Q: The target is an HTH cro/C1-type domain-containing protein from Moraxellaceae: MRFRDFILKMTPEQLEKYAKAAGTTSGYLKTHLLYGYKEPRRKLRTALVQASNGQVSEQEVLQHFGLYPVQTLPNQNGNEVAI

The starting binder is an antibody Fv: VH: QVQLPESGPRLVKPSETLSLTCSVSGEPIRLDRGSYTWIRQHPGKGLEWIGNIEDKDFASYSPSLKTRLTISIDTSKNQFYLRLNSATAADTAVYYCARLNIVRVRPREYTLAMDVWGQGTTVTVSS VL: DIVMTQSPLSLPVTPGEPASISCRSSQSLVDEDGDTLLDWYLQKPGQSPQLLIYLVSNRFSGVPDRFSGSGSGTYFTLKISRVEAEDVGVYYCMQRLDDHFTFGQGTKVEIK

Modelled complex:
């Protein structure tokens, strides 16, 4: 599942539990991690994957963060990414 | 250029609902690129953050206002809204909307910032 | 909530002289990735606030290089190397570490 969709489907209580399990806060997830503009450090990336209990993969987390700020320019990679 | 005009009633009676609209002009609302924010400024006072709207039905609220506050968005109208129930004289302020947008720090490094602000609208809560 | 405390609250200046504004937070503004989530805004008389500096020290587009920001952890400084008449207004620091943003009280800069 896409990381953004995983975050947006959670209730506030679920998000708070997820964030705590990942070693961050629900506010940081909502404000800074939701948009993918800033790749979290390896420890946080690993924790985000593990705390999801298999709902998001390491590749899906990397795709969410590693493709930002790729405003896809058609002449650079040809793929559209979330922006 | 992107502009964020605020609109709504300038006078609200106590106990009524304060309702404001922020119209986004010059670009479509893109919630995958950031969020939109309400801020207010009481007469002769500083700025107070009210809340953000990050996605449809996904908002963050100031703890002091949370029980009375709803922020919503309609992407088809390119607008987002402030609704503050049970208004009192303490809600008298200039209300601003702002865009919390992705800005560049250096190549491949970005952050969020409130880069565009509306001109503000004055709301008075009085009998 | 994170309390932001500015000093001074009023700063009369002479054009051409330097100015310095401090901002202190009740807790560290350093996030999980080591970024410090502190911004500065300027509200000129009769205008809306405008972004001046983000992430402690990065000048926003169009902001003159006489403005500089520094600091770490809980203590931050905005400096104007040579004040100009157009620099009058109220300066606000703001933290955005989480989803509960808070502003300082503001520092009013005015020509004496």
């Amino acid at each position: 599942m896409r990381f953004r969709d995983f975050i947006l489907k959670m209730t506030p209580e679920q998000l708070e539990k997820y964030a705590k399990a990942a070693g961050t806060t629900s506010g940081y997830l909502k404000t800074h991690l939701l948009y993918g503009y800033k790749e979290p450090r390896r420890k946080l990336r690993t924790a985000l994957v593990q705390a999801s209990n298999g709902q998001v993969s390491e590749q899906e987390v990397l795709q969410h963060f590693g493709l930002y700020p790729v405003q896809t320019l058609p002449n650079q990679n040809g793929n559209e990414v979330a922006i | 250029q992107v502009q964020l005009p605020e609109s709504g009633p300038r006078l609200v009676k106590p106990s009524e609902t304060l309702s404001l609209t922020c119209s986004v002009s010059g670009e479509p609302i893109r919630l995958d690129r950031g969020s939109y924010t309400w801020i207010r400024q009481h007469p002769g006072k500083g700025l107070e953050w009210i809340g953000n709207i990050e996605d449809k039905d996904f908002a963050s609220y100031s703890p002091s206002l949370k029980t009375r506050l709803t922020i919503s968005i309609d992407t088809s109208k390119n607008q987002f809204y402030l609704r503050l129930n049970s208004a009192t004289a303490a809600d008298t302020a200039v209300y601003y909307c702002a865009r919390l947008n992705i800005v560049r720090v250096r190549p491949r490094e970005y952050t969020l910032a409130m880069d565009v602000w509306g001109q503000g609208t004055t709301v008075t809560v009085s009998s | 909530d994170i309390v932001m405390t500015q000093s001074p609250l009023s700063l009369p200046v002479t054009p051409g002289e330097p100015a310095s504004i401090s901002c202190r937070s009740s807790q560290s503004l350093v996030d999980e990735d080591g970024d410090t989530l502190l911004d500065w805004y300027l509200q000129k008389p009769g205008q809306s606030p405008q972004l001046l500096i983000y992430l402690v020290s990065n000048r926003f587009s169009g902001v003159p290089d006489r403005f500089s920001g520094s600091g770490s952890g809980t203590y931050f400084t905005l400096k104007i190397s040579r004040v100009e008449a157009e620099d009058v207004g109220v300066y606000y620091c703001m933290q955005r570490l989480d989803d509960h943003f808070t502003f300082g009280q503001g520092t009013k800069v005015e020509i004496k």

Where do they meet?

A: Mainly along target residues 25 to 41, where the light chain brings acidic side chains to K30 and K38. The heavy chain covers target Y35 and Y37 and reaches R4 and L8. Numbering is sequential along each chain; binder residues are labelled heavy or light, and all others are the target's. None of these binders has been made or tested, so structures and outcomes alike are predictions.

Q: What does heavy S60K/L112V do in the first round?

A: Heavy S60 hydrogen-bonds to K30, and heavy L112 rests against T31, Y35 and target Y37. The pair scores below the parent, meaning the best design so far. The model cannot place the variant reliably. Lysine might repel K30, or valine might leave a gap, but neither is isolated.

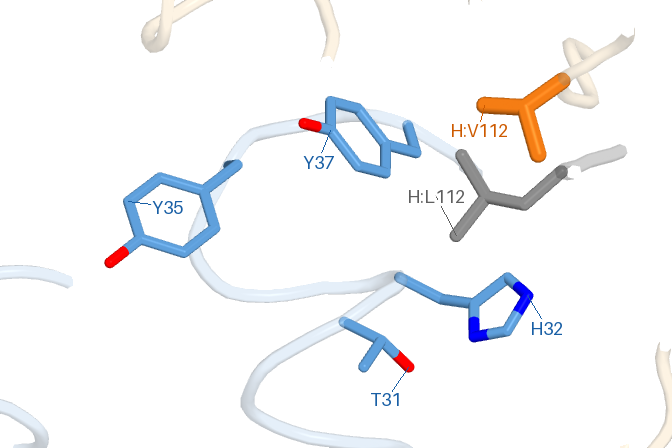
Heavy L112V beside target T31, H32, Y35 and Y37, with the old side chain gray, the new orange and the target blue. Only one of the repeated predictions is pictured each time, with dashes for its possible hydrogen bonds; the description keeps to bonds found in a majority of the models.

Q: What about heavy D32F?

A: This CDR-H1 aspartate only grazes R4, Y35, Y68 and I83. Phenylalanine is predicted to weaken binding. With no dependable pose, the contacts offer no explanation.

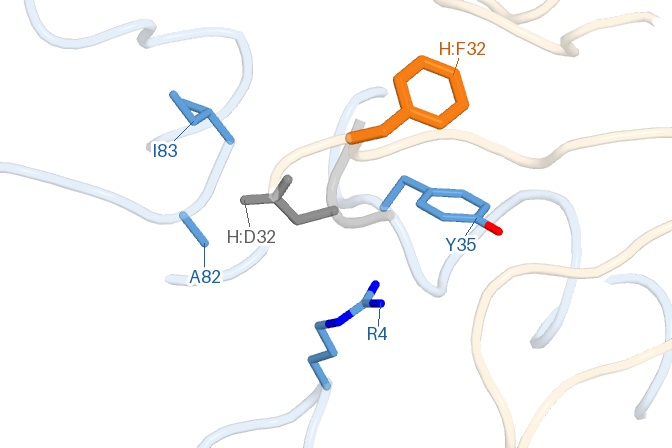
Heavy D32F, overlaid near target R4, Y35, A82 and I83.

Q: And light L37Y?

A: The leucine, in CDR-L1, lies against H32. Tyrosine scores above the parent and is carried forward. It still meets H32, while the pose shifts: light D33 gains salt bridges to K38 and R41, and light E32 leaves T24 and Y28. An aromatic ring may suit the histidine better and reseat the loop.

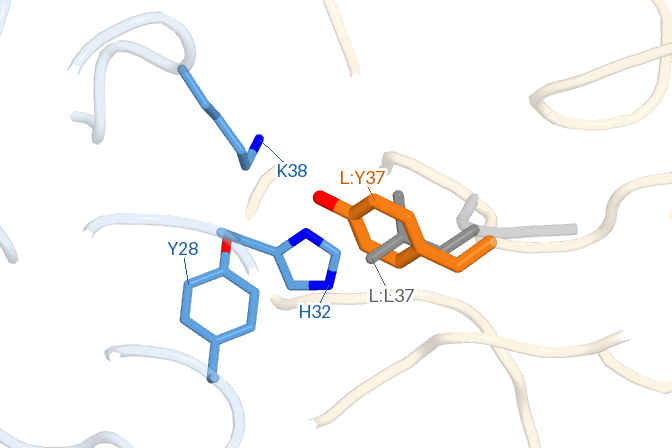
Light L37Y with target Y28, H32 and K38.

Q: How does light E32S fare?

A: The glutamate now just brushes G23 and R41. With serine, the design is less likely to bind, by the model. Serine skims R41, and light D33 stops packing there. Losing negative charge near that arginine may be the cost.

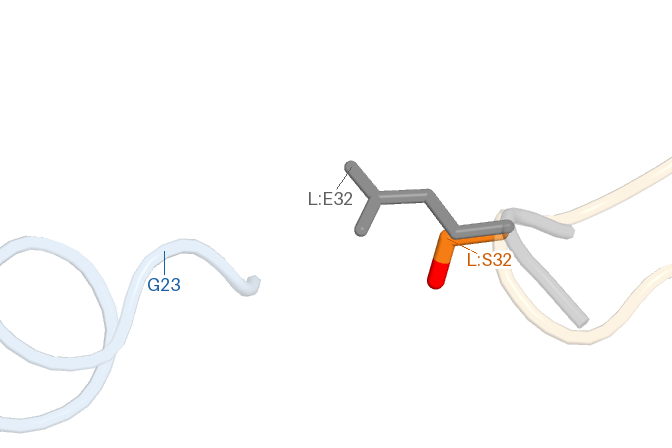
Light E32S near target G23.

Q: What happens with heavy E54G and light D35G together?

A: Heavy E54 touches L34 and makes a backbone hydrogen bond to R4; light D35 forms a salt bridge with K38. The variant scores below the parent. Neither glycine holds the target firmly, and light D33 also loses its bridge to K38. Lost contacts or looser loops could be responsible, at either position.

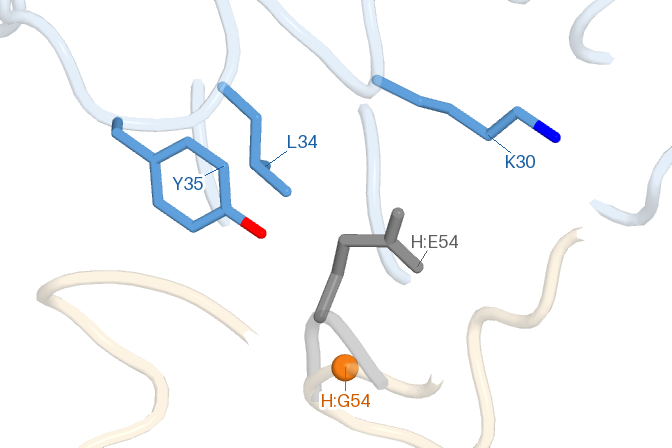
Heavy E54G with target K30, L34 and Y35.

Q: What about light D31S?

A: The aspartate packs and hydrogen-bonds with Y28 and pairs with K38. Predicted binding is about unchanged, so the parent stays. Serine hardly reaches Y28, but light E32 regains T24 and Y28, perhaps compensating.

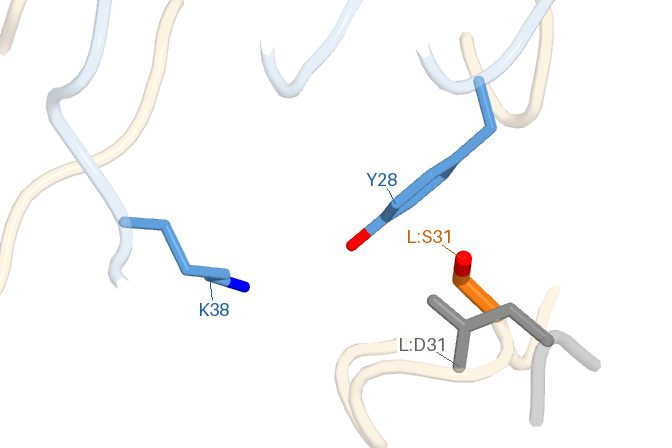
Light D31S beside target Y28 and K38.

Q: And heavy G34D?

A: This CDR-H1 glycine makes glancing contact with Y35. Aspartate is predicted to weaken binding, despite a new backbone hydrogen bond to Y35. The contacts don't explain it, though the loop may need glycine's flexibility.

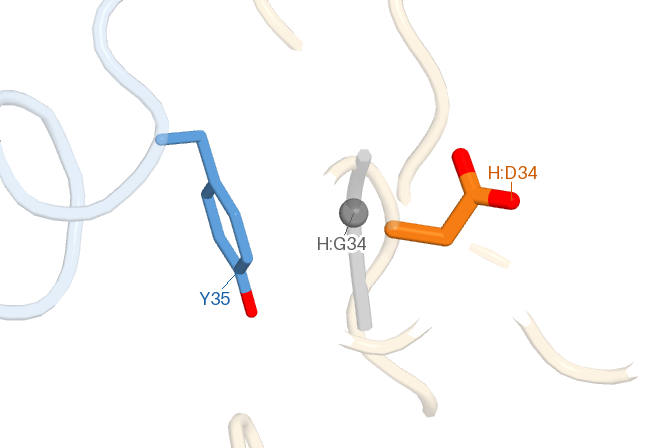
Heavy G34D next to target Y35.

Q: What does heavy S35P do, one position along?

A: The serine also only brushes Y35. Proline makes binding more likely, by the model, and joins the parent. Both its ring and heavy E54 now sit against Y35. Proline probably offers the tyrosine a nonpolar surface, and may stiffen the loop.

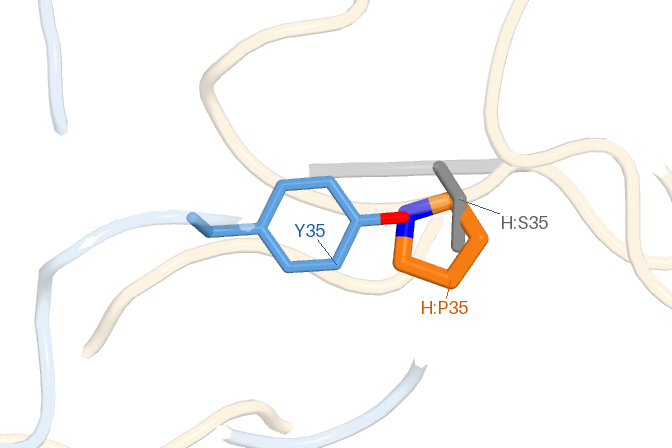
Heavy S35P, overlaid beside target Y35.

Q: How about heavy S60T with light D99E?

A: Heavy S60 hydrogen-bonds to K30. Light D99 touches G27, forms a salt bridge with K30 and bonds to T31 through its backbone. The pair scores about level with the parent and is not kept. Threonine loses the hydrogen bond, but glutamate preserves the bridge, and CDR-H3 gains backbone bonds to E80 and A82. These changes may cancel.

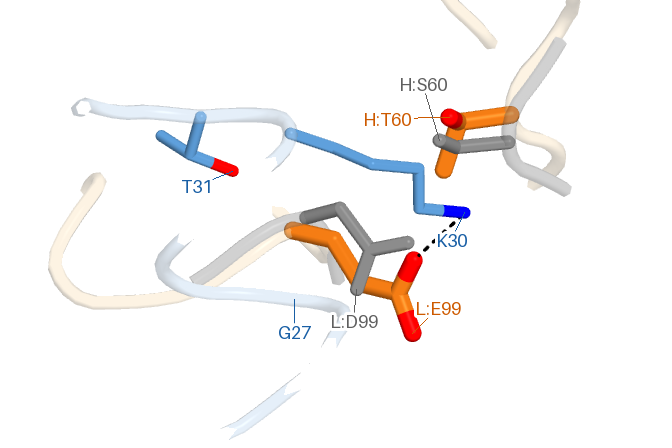
Light D99E and heavy S60T with target G27, K30 and T31.

Q: And heavy S60Y/R99F?

A: Heavy S60 has its bond to K30, while heavy R99, in CDR-H3, has no stable target contact. This variant scores far below the parent. Tyrosine scarcely meets K30, phenylalanine finds no lasting partner, and heavy D55 loses R4 and L8. Tyrosine may be too bulky, or the arginine may support its loop; the round cannot separate them.

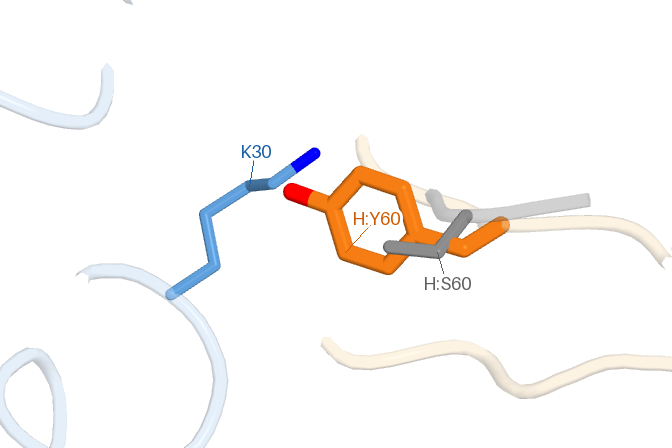
Heavy S60Y near target K30.

Q: What comes of heavy L31R?

A: The leucine's backbone hydrogen-bonds to R4. Arginine is predicted to weaken binding. That bond survives, but heavy D55 again loses its R4 salt bridge and L8 contact. A positive charge so near R4 plausibly disturbs the pairing.

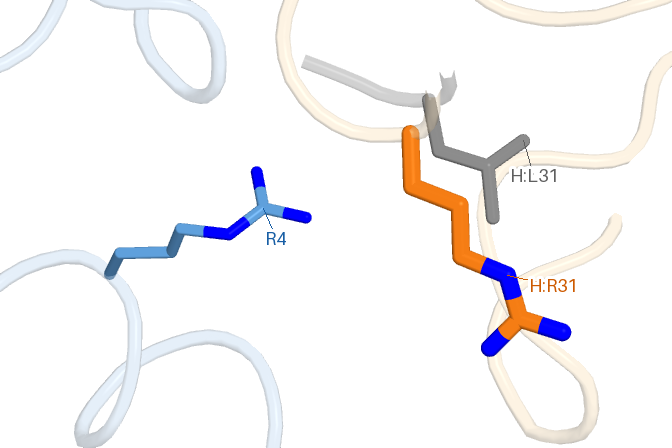
Heavy L31R beside target R4.

Q: What about heavy E54L with light R96L?

A: Heavy E54, in CDR-H2, lies against L34 and Y35, and light R96, in CDR-L3, bonds to H32 through its backbone. Together the substitutions are predicted to strengthen binding, and both enter the parent. Heavy L54 packs against K30 as well as L34 and Y35, while light L96 keeps the backbone bond. Leucine may suit that largely nonpolar patch, and removing arginine may help near a basic surface, but neither can take sole credit.

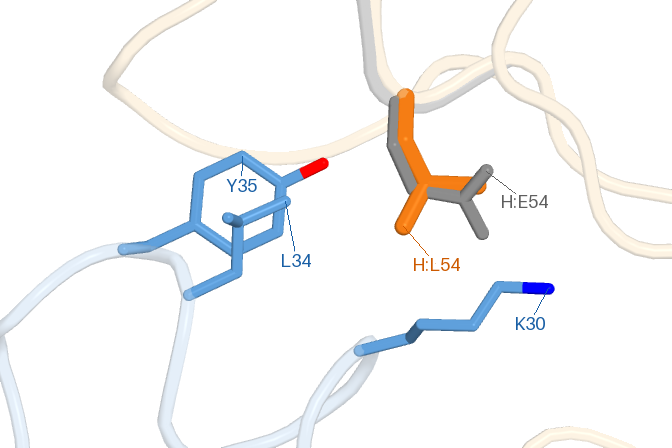
Heavy E54L among target K30, L34 and Y35.

Q: How does light E32G compare?

A: In this parent, the glutamate's backbone hydrogen-bonds to R41. By the model, the glycine variant is less likely to bind. Glycine keeps no steady contact, the pose moves, and heavy-chain contacts with R4, L8 and K30 are lost. As with serine, the missing charge may matter.

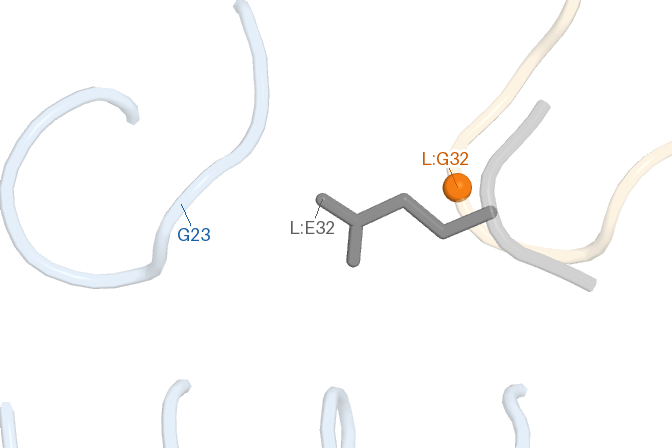
Light E32G near target G23.

Q: What does light D31S do on the current parent?

A: The aspartate still engages Y28 and K38. Serine again scores about the same and is not adopted. It packs against Y28 without the salt bridge, while light D33 picks up a hydrogen bond to Y28. Neighbors seem able to cover for this position.

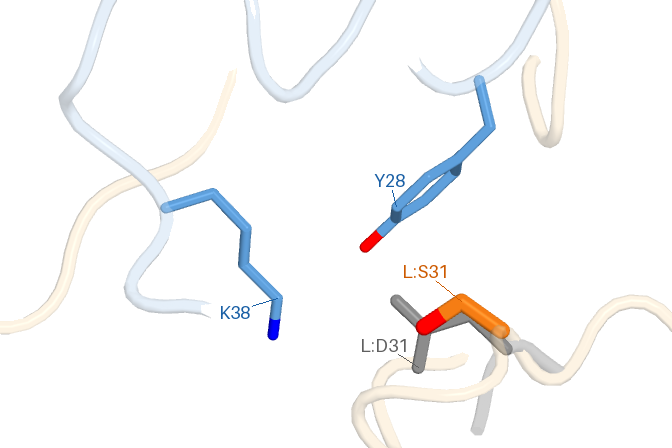
Light D31S with target Y28 and K38.

Q: And light Y37R?

A: Light Y37 rests on H32. Arginine scores below the parent. It keeps that contact and hydrogen-bonds to target Y37, but light D31 loses its bridge to K38, and light D33 its packing there. A positive side chain may compete with K38 for the loop's acids.

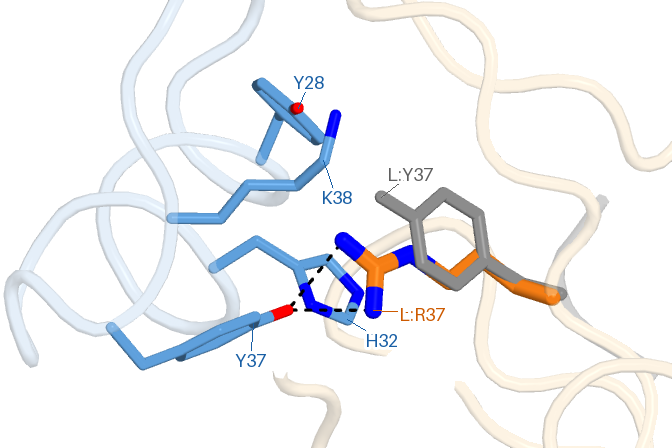
Light Y37R with target Y28, H32, Y37 and K38.

Q: What happens with heavy D32E/V103T?

A: Heavy D32 grazes R4 and Y35, and heavy V103 skims E80. Predicted binding hardly changes, and the parent stands. Glutamate reaches R4, while threonine has no steady contact. In a shifted pose, heavy R104 gains a salt bridge to E39 as heavy D55 loses its own to R4, possibly an even trade.

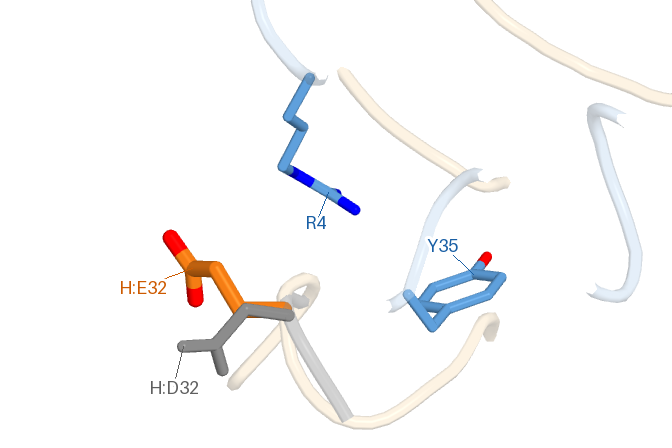
Heavy D32E beside target R4 and Y35.

Q: Which design comes out best overall?

A: The one with heavy S35P/E54L and light L37Y/R96L, which scores far above the start and has a confidently predicted interface: VH: QVQLPESGPRLVKPSETLSLTCSVSGEPIRLDRGPYTWIRQHPGKGLEWIGNILDKDFASYSPSLKTRLTISIDTSKNQFYLRLNSATAADTAVYYCARLNIVRVRPREYTLAMDVWGQGTTVTVSS VL: DIVMTQSPLSLPVTPGEPASISCRSSQSLVDEDGDTYLDWYLQKPGQSPQLLIYLVSNRFSGVPDRFSGSGSGTYFTLKISRVEAEDVGVYYCMQLLDDHFTFGQGTKVEIK

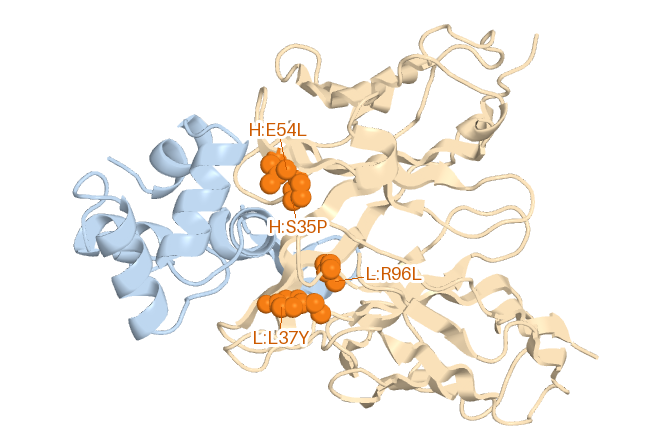
The whole final complex, with the target pale blue, the binder pale orange and side chains that differ from the start as orange spheres.

Q: So what does this target want from a binder?

A: The predictions favor nonpolar and aromatic packing in the middle of the site: heavy P35 on Y35, light Y37 on H32, and heavy L54 against K30, L34 and Y35, though that leucine is only assessed alongside light L96. Heavy F58 covers I7 and L8, and heavy I102, Y110 and L112 meet target Y37.

Around that center, they favor acids facing the target's basic residues: heavy D55 at R4, light D99 at K30, light D33 at K38 and R41, and light D35 at K38. Light E32 is worth keeping despite its sparse contacts, whereas light D31 tolerates serine. Heavy G34 is best left alone, and a small hydroxyl side chain looks safest at heavy 60, on evidence from paired substitutions only.

They disfavor arginine at heavy 31 or light 37, phenylalanine at heavy 32, and replacing interface acids with glycine. An added hydrogen bond alone is no assurance of stronger predicted binding.